Scientist: What surface does this 63-residue minibinder cover on bacterial phosphoribosylglycinamide formyltransferase?

Target: MPSDFNVAVLISGRGSNLEKLINCAEDYTVKAVFSNKVNAPGLEHARKAGISSLGFNRRDYKSLKDFKAAIFDAVRKSRPDLVALAGFMLIVDPEFVEEFYGRLVNIHPSLLPAYPGLDTHRRALEAGERFHGCTVHFVDAGVDTGPIIAQARCPVLPGDTADTLARRVLNLEHKLYPWVVNSIARGNIWLQNNAVEYTPGAVGEARARNFILNLSRKED

Starting binder: MSADERSQEELRQAREAVLRDPSPERIRRLIEAYEEVIINSDDDDVRTLAFEQLQAARRLLQR

Predicted starting complex, target first:
């Protein structure tokens, strides 16, 4: 039987995380995929899997505001239980963020904001960063302030290039993101009173996989 | 001029305006200019960098 927990995914590009969200789904179904580009290569992953997909053409809209509103309205109409951003590169409208608070997640390919500007992977290597990784978090109305759910960390190794480091982080993303979405779908991770909550089972699984959970910031 | 070329030129102008006098209105225009570049570019590196710069500009507005 298909899962009763439906996920909508938003992408802007190749969609390698989308592909893993589709292929690693255990307790959820990817119901629909949306993109701000009609030709986003990642839409092909949805098509090949028989999943509804829709790319939006900026030229069909008179303003950036109307364009973005059309995307988020289509997401609403798909009636998702969870919305996952997977390389989506536009600001999510504040009204949508508020409506989907606790049901909107994102993956970011760093542990911290590191280097604005050009050629950021090469610059991070040149600065001697010791660790790199990725973060899955709930999205809130602030900038980069949504509650962190989980992180995967890897060392930056001697002799790394931008390509080898990017590939190492991407492998982390491909394991972390489906695990988080499956865990939310199972009811093992949720947001309550602006804090991320975990079942003991989720804590044990995270430890076995070397994922870092947001446990140390909980206050009484 | 293509949509990509137009959005890149508008981004350059918006960046220059903020450098001369950073105001909330100019920063909001810069953010929109970054979004237009992201929408119109087919270059992954350009889109990724524009998104990072957009997020940095958003943090300036949240003081």

Colleague: Its second and third helices cover a hydrophobic patch, including target L64, M89, L90, I91 and V143, bordered by positively charged R14, K37, R58 and K68. All structures and binding outcomes here are predictions, with no measurements behind them.

Scientist: What about the binder mutant D42R/R58E? D42 forms a salt bridge with target K37, and binder R58 rests against target I91 and V143.

Colleague: It scores far below the start. The bridge disappears, and E58 keeps only V143. Either charge reversal could be responsible.

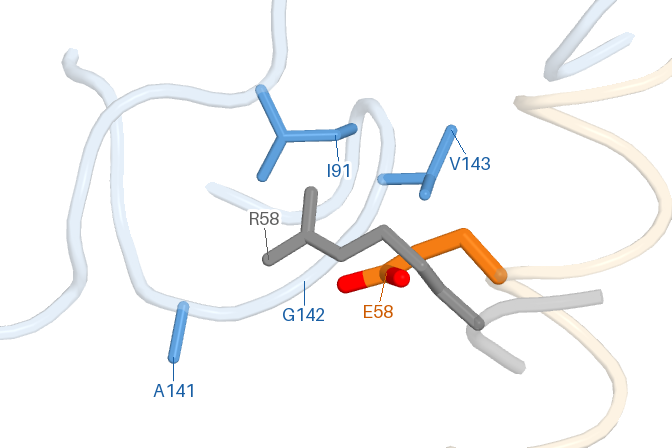
Binder R58E beside target I91 and V143, with the old side chain gray, the new orange and target residues blue. Only one of the repeated predictions is pictured each time, with dashes for its possible hydrogen bonds; the text counts only contacts that most of the models share.

Scientist: And R47M/R58K? Binder R47 sits near target K37, while binder R58 touches target I91 and V143.

Colleague: Computed binding goes up, and this becomes the parent sequence. M47 nestles against target K37 and M89; K58 retains both contacts and hydrogen-bonds to target A141's backbone. Relieved repulsion plausibly helps, although D42's bridge is lost.

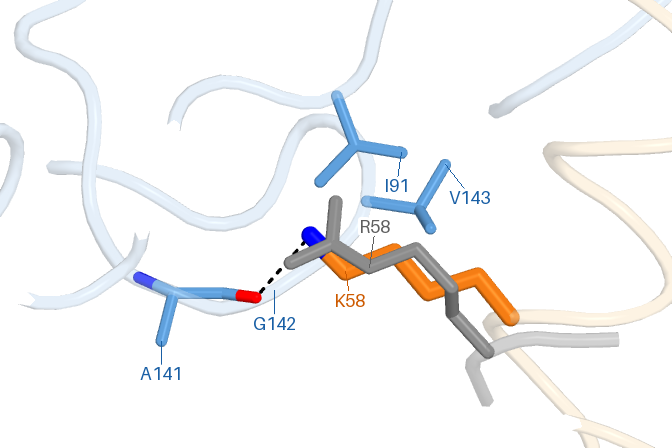
Binder R58K beside target I91, A141 and V143.

Scientist: N40V/K58N? N40 grazes target K37, and K58 has that backbone bond.

Colleague: It scores about level with the parent sequence, which stays. V40 still grazes K37, and N58 keeps the packing without the bond, suggesting that bond is dispensable.

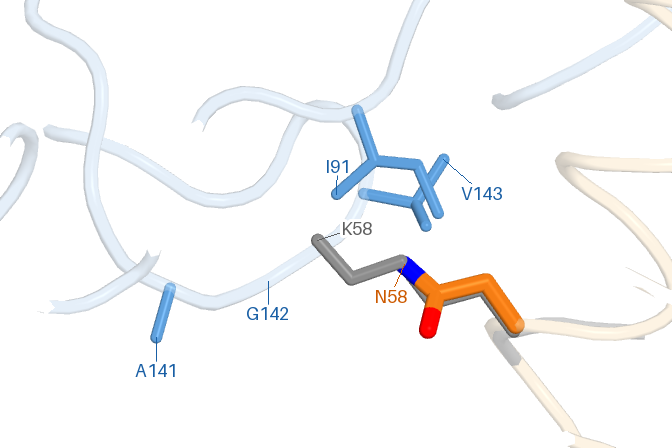
Binder K58N beside target I91, A141 and V143.

Scientist: E36W/N40Q? Besides changing N40, it replaces a glutamate that pairs with target R58 and touches target L64.

Colleague: This is a much poorer predicted binder. W36 keeps L64 and Q40 hydrogen-bonds to target R58, but that probably cannot replace the salt bridge.

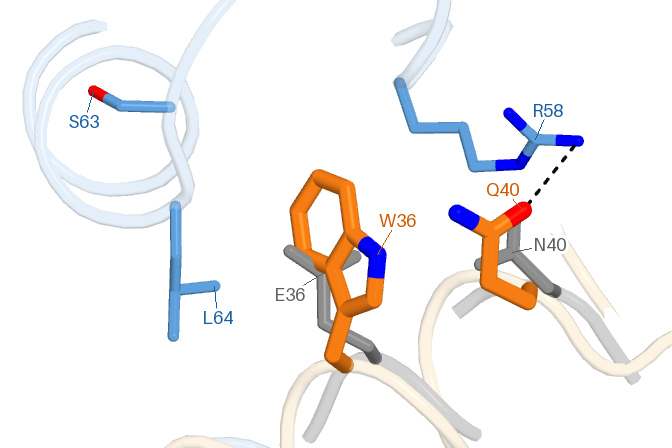
Binder E36W/N40Q beside target R58 and L64.

Scientist: E35L/I38L? E35 lies against target L64, K68, L90 and I91, bridging to K68 and hydrogen-bonding to I91's backbone. I38 touches target M89 and L90, with a backbone bond to K37.

Colleague: It is far less likely to bind, by the model, and has no reliable placement. Leucine cannot reproduce E35's polar bonds, a plausible cause, though reshaping position 38 may also matter.

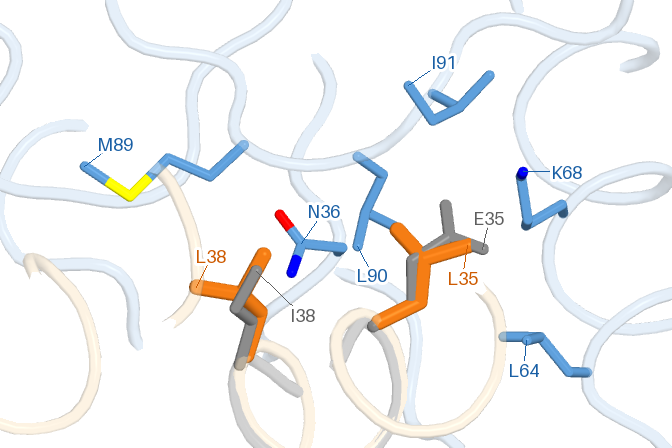
Binder E35L/I38L, overlaid on the parent sequence's pose, beside target K68, M89, L90 and I91.

Scientist: D44Y/Q62Y? D44 pairs with target R14, and Q62 brushes target A141.

Colleague: Computed binding holds steady, and neither change is kept. Y44 lies against target G13 and M89, perhaps offsetting the lost bridge; Y62 makes no lasting contact.

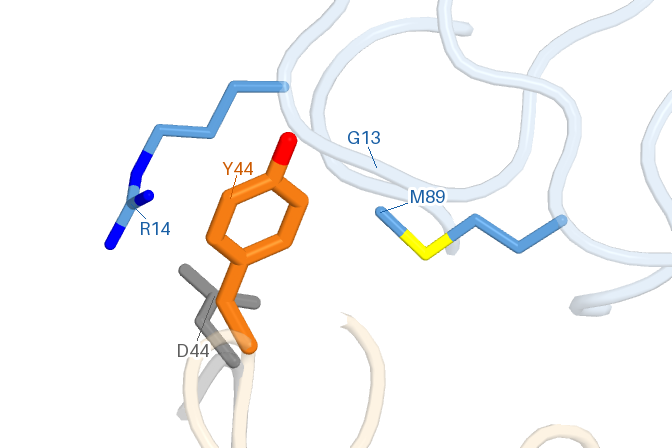
Binder D44Y beside target G13, R14 and M89.

Scientist: T48N/K58R? T48 skims target M89, and K58 meets target I91, V143 and A141.

Colleague: It scores about the same, so the parent sequence stands. Both replacements preserve those contacts, so lysine and arginine look interchangeable here. That hints that R47M drives the earlier gain.

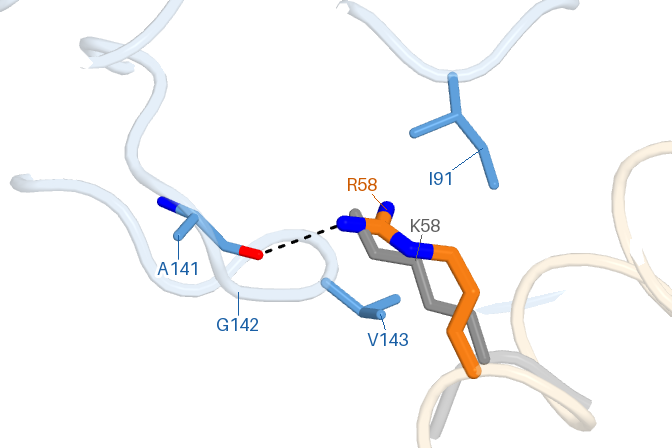
Binder K58R beside target I91, A141 and V143.

Scientist: D44T/F51R? D44 has its bridge to target R14, and F51 leans on target M89.

Colleague: Computed binding goes down. T44 has no stable partner, while R51 reaches target M89 and L118. The missing bridge, or a charge amid hydrophobic residues, could explain it.

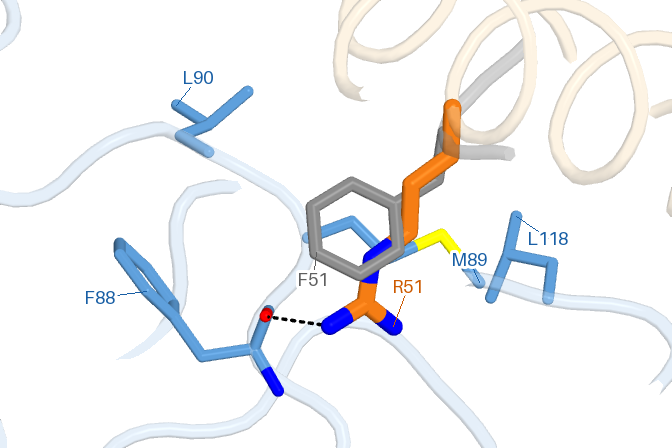
Binder F51R beside target M89 and L118.

Scientist: E35S/K58R? That changes the residues bonded to target K68 and I91, and to target A141.

Colleague: The mutant scores below the parent sequence. Binder R58 preserves the lysine's contacts, but S35 reaches only target L64. Since K58R is tolerated alongside T48N, the short serine is the likelier cause.

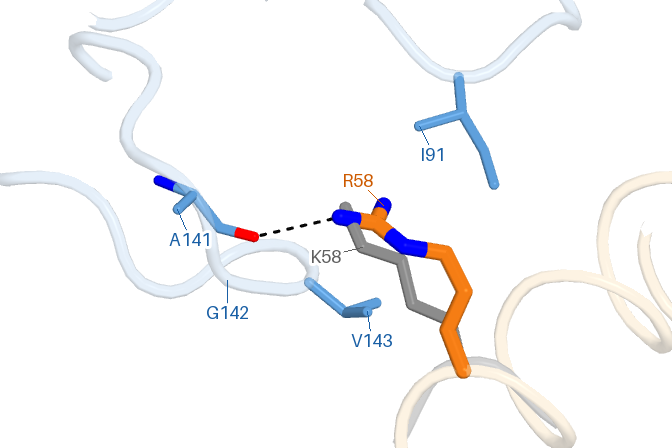
Binder K58R beside target I91, A141 and V143.

Scientist: I38R/A56Y? I38 sits on target M89 and L90, while A56 just reaches target L118.

Colleague: The pair is computed to be strongly unfavorable, with no dependable bound arrangement. Arginine may suit that hydrophobic patch poorly, or tyrosine may crowd the interface.

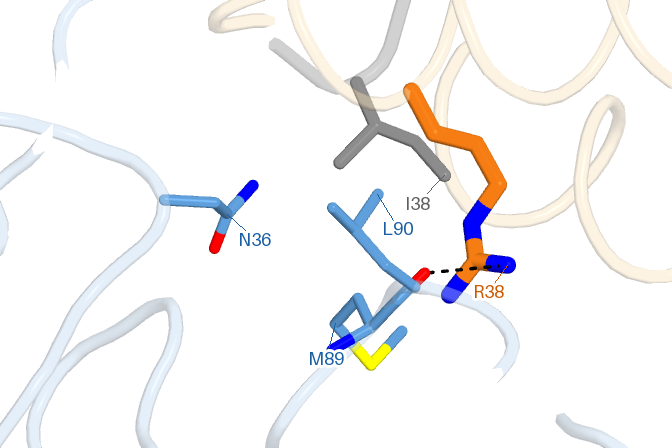
Binder I38R beside target N36, M89 and L90.

Scientist: I39A/R59E? I39 fits against target R58, F67 and L90, with a backbone bond to K37. Binder R59 touches target V143.

Colleague: Computed binding goes down sharply. A39 loses L90 but keeps the rest, and E59 leaves V143, merely brushing target P116. Lost packing at either position could contribute.

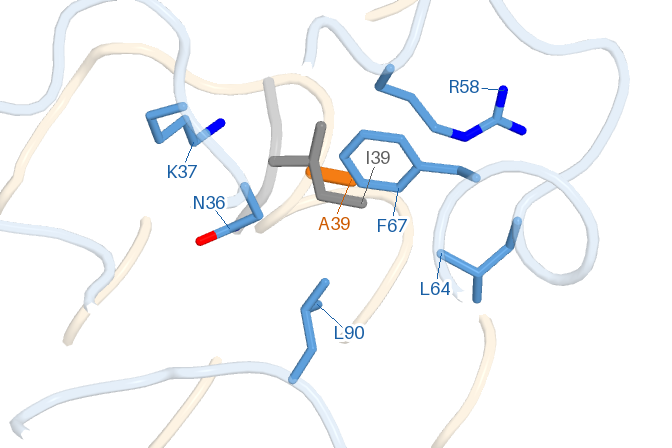
Binder I39A beside target R58, F67 and L90.

Scientist: E35D/R59E? E35 bonds to target K68 and I91, and R59 lies on target V143.

Colleague: It scores far below the parent sequence, without a trustworthy placement. Aspartate keeps the charge but may be too short for those bonds. However, R59E is shared with the previous mutant and could hurt both.

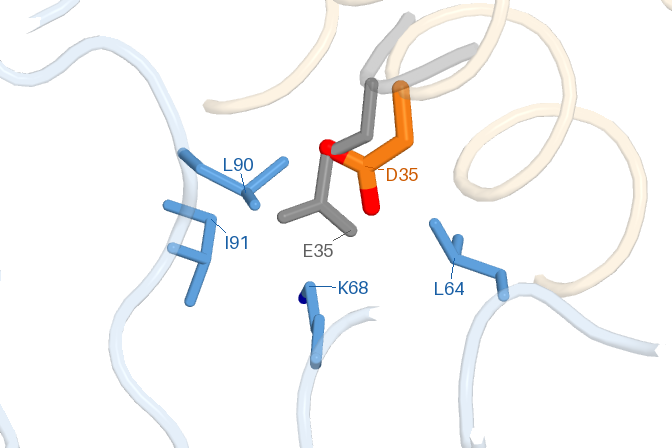
Binder E35D beside target L64, K68 and I91.

Scientist: E36V/N40Q? E36 contacts target R58 and L64, and N40 lightly touches target K37.

Colleague: By the model, it is much less likely to bind. V36 has no steady partner, Q40 only grazes K37, and binder M47 loses its packing. Both E36 replacements remove the salt bridge, suggesting it matters, but both come with N40Q.

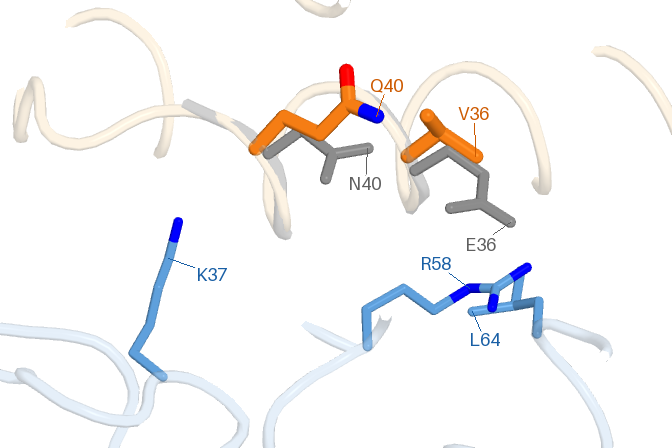
Binder E36V/N40Q beside target K37, R58 and L64.

Scientist: L60R/Q62L? L60 makes no persistent target contact, and Q62 brushes target A141.

Colleague: This is a better predicted binder and becomes the parent sequence. R60 has no regular partner either, and L62 only skims target A141 and G142, so the contacts do not explain the gain.

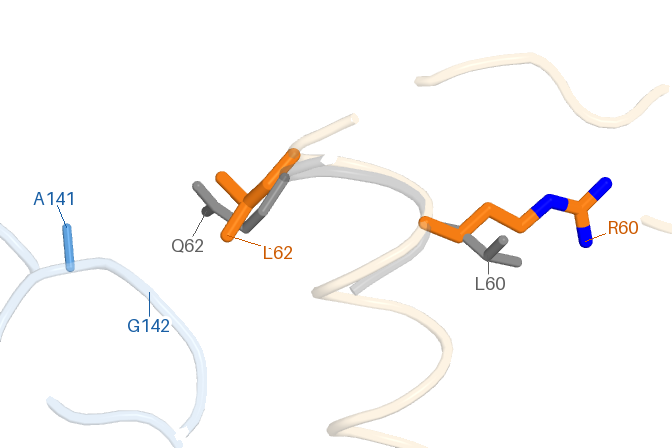
Binder L60R/Q62L with target A141 and G142.

Scientist: P22A/F51H? P22 is in a loop without lasting target contact, while F51 now covers target M89 and L90.

Colleague: It scores far below the new parent sequence. A22 remains unengaged, and H51 keeps M89 but trades L90 for target L118. A more polar ring probably suits this patch less, though losing proline could also loosen the binder's loop.

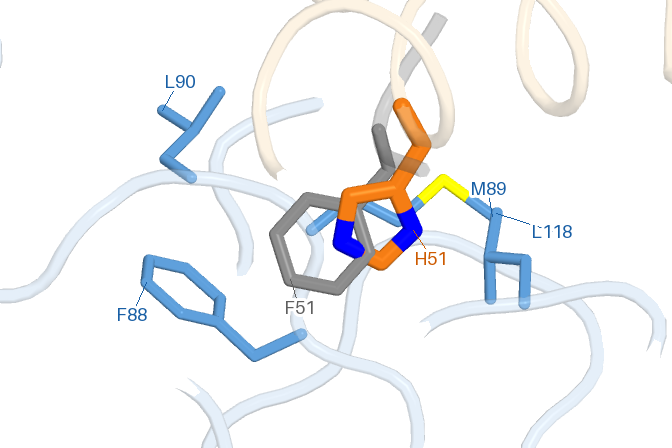
Binder F51H beside target M89, L90 and L118.

Scientist: Which design comes out best overall?

Colleague: The one carrying R47M/R58K/L60R/Q62L. It scores far above the start, with a confidently predicted interface.

Final binder: MSADERSQEELRQAREAVLRDPSPERIRRLIEAYEEVIINSDDDDVMTLAFEQLQAAKRRLLR

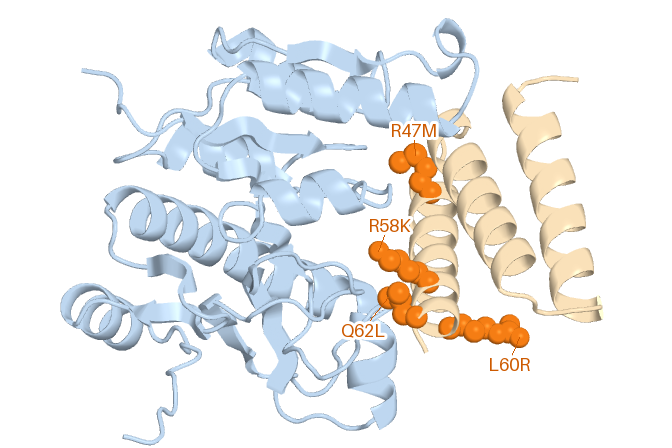
The final complex, with the target pale blue, the binder pale orange and side chains differing from the start as orange spheres.

Scientist: So what does this target want from a binder?

Colleague: The predictions favor a hydrophobic center: binder I38, I39, M47 and F51 over target M89 and L90, with binder L54 on target I91. They favor glutamates at binder 35 and 36, long and negatively charged, to reach target K68 and R58. Binder 58 accepts lysine, arginine or apparently asparagine against target I91 and V143, while binder Q55 and R59 also cover V143. Position 44 seems to accept either a salt bridge or aromatic packing.

Because the changes come in pairs, individual roles remain inferences. Still, the predictions argue against shortening or neutralizing E35, removing E36's charge, shrinking I39, putting polar or charged side chains at 38 or 51, placing glutamate at 58 or 59, and setting positive charge beside target K37.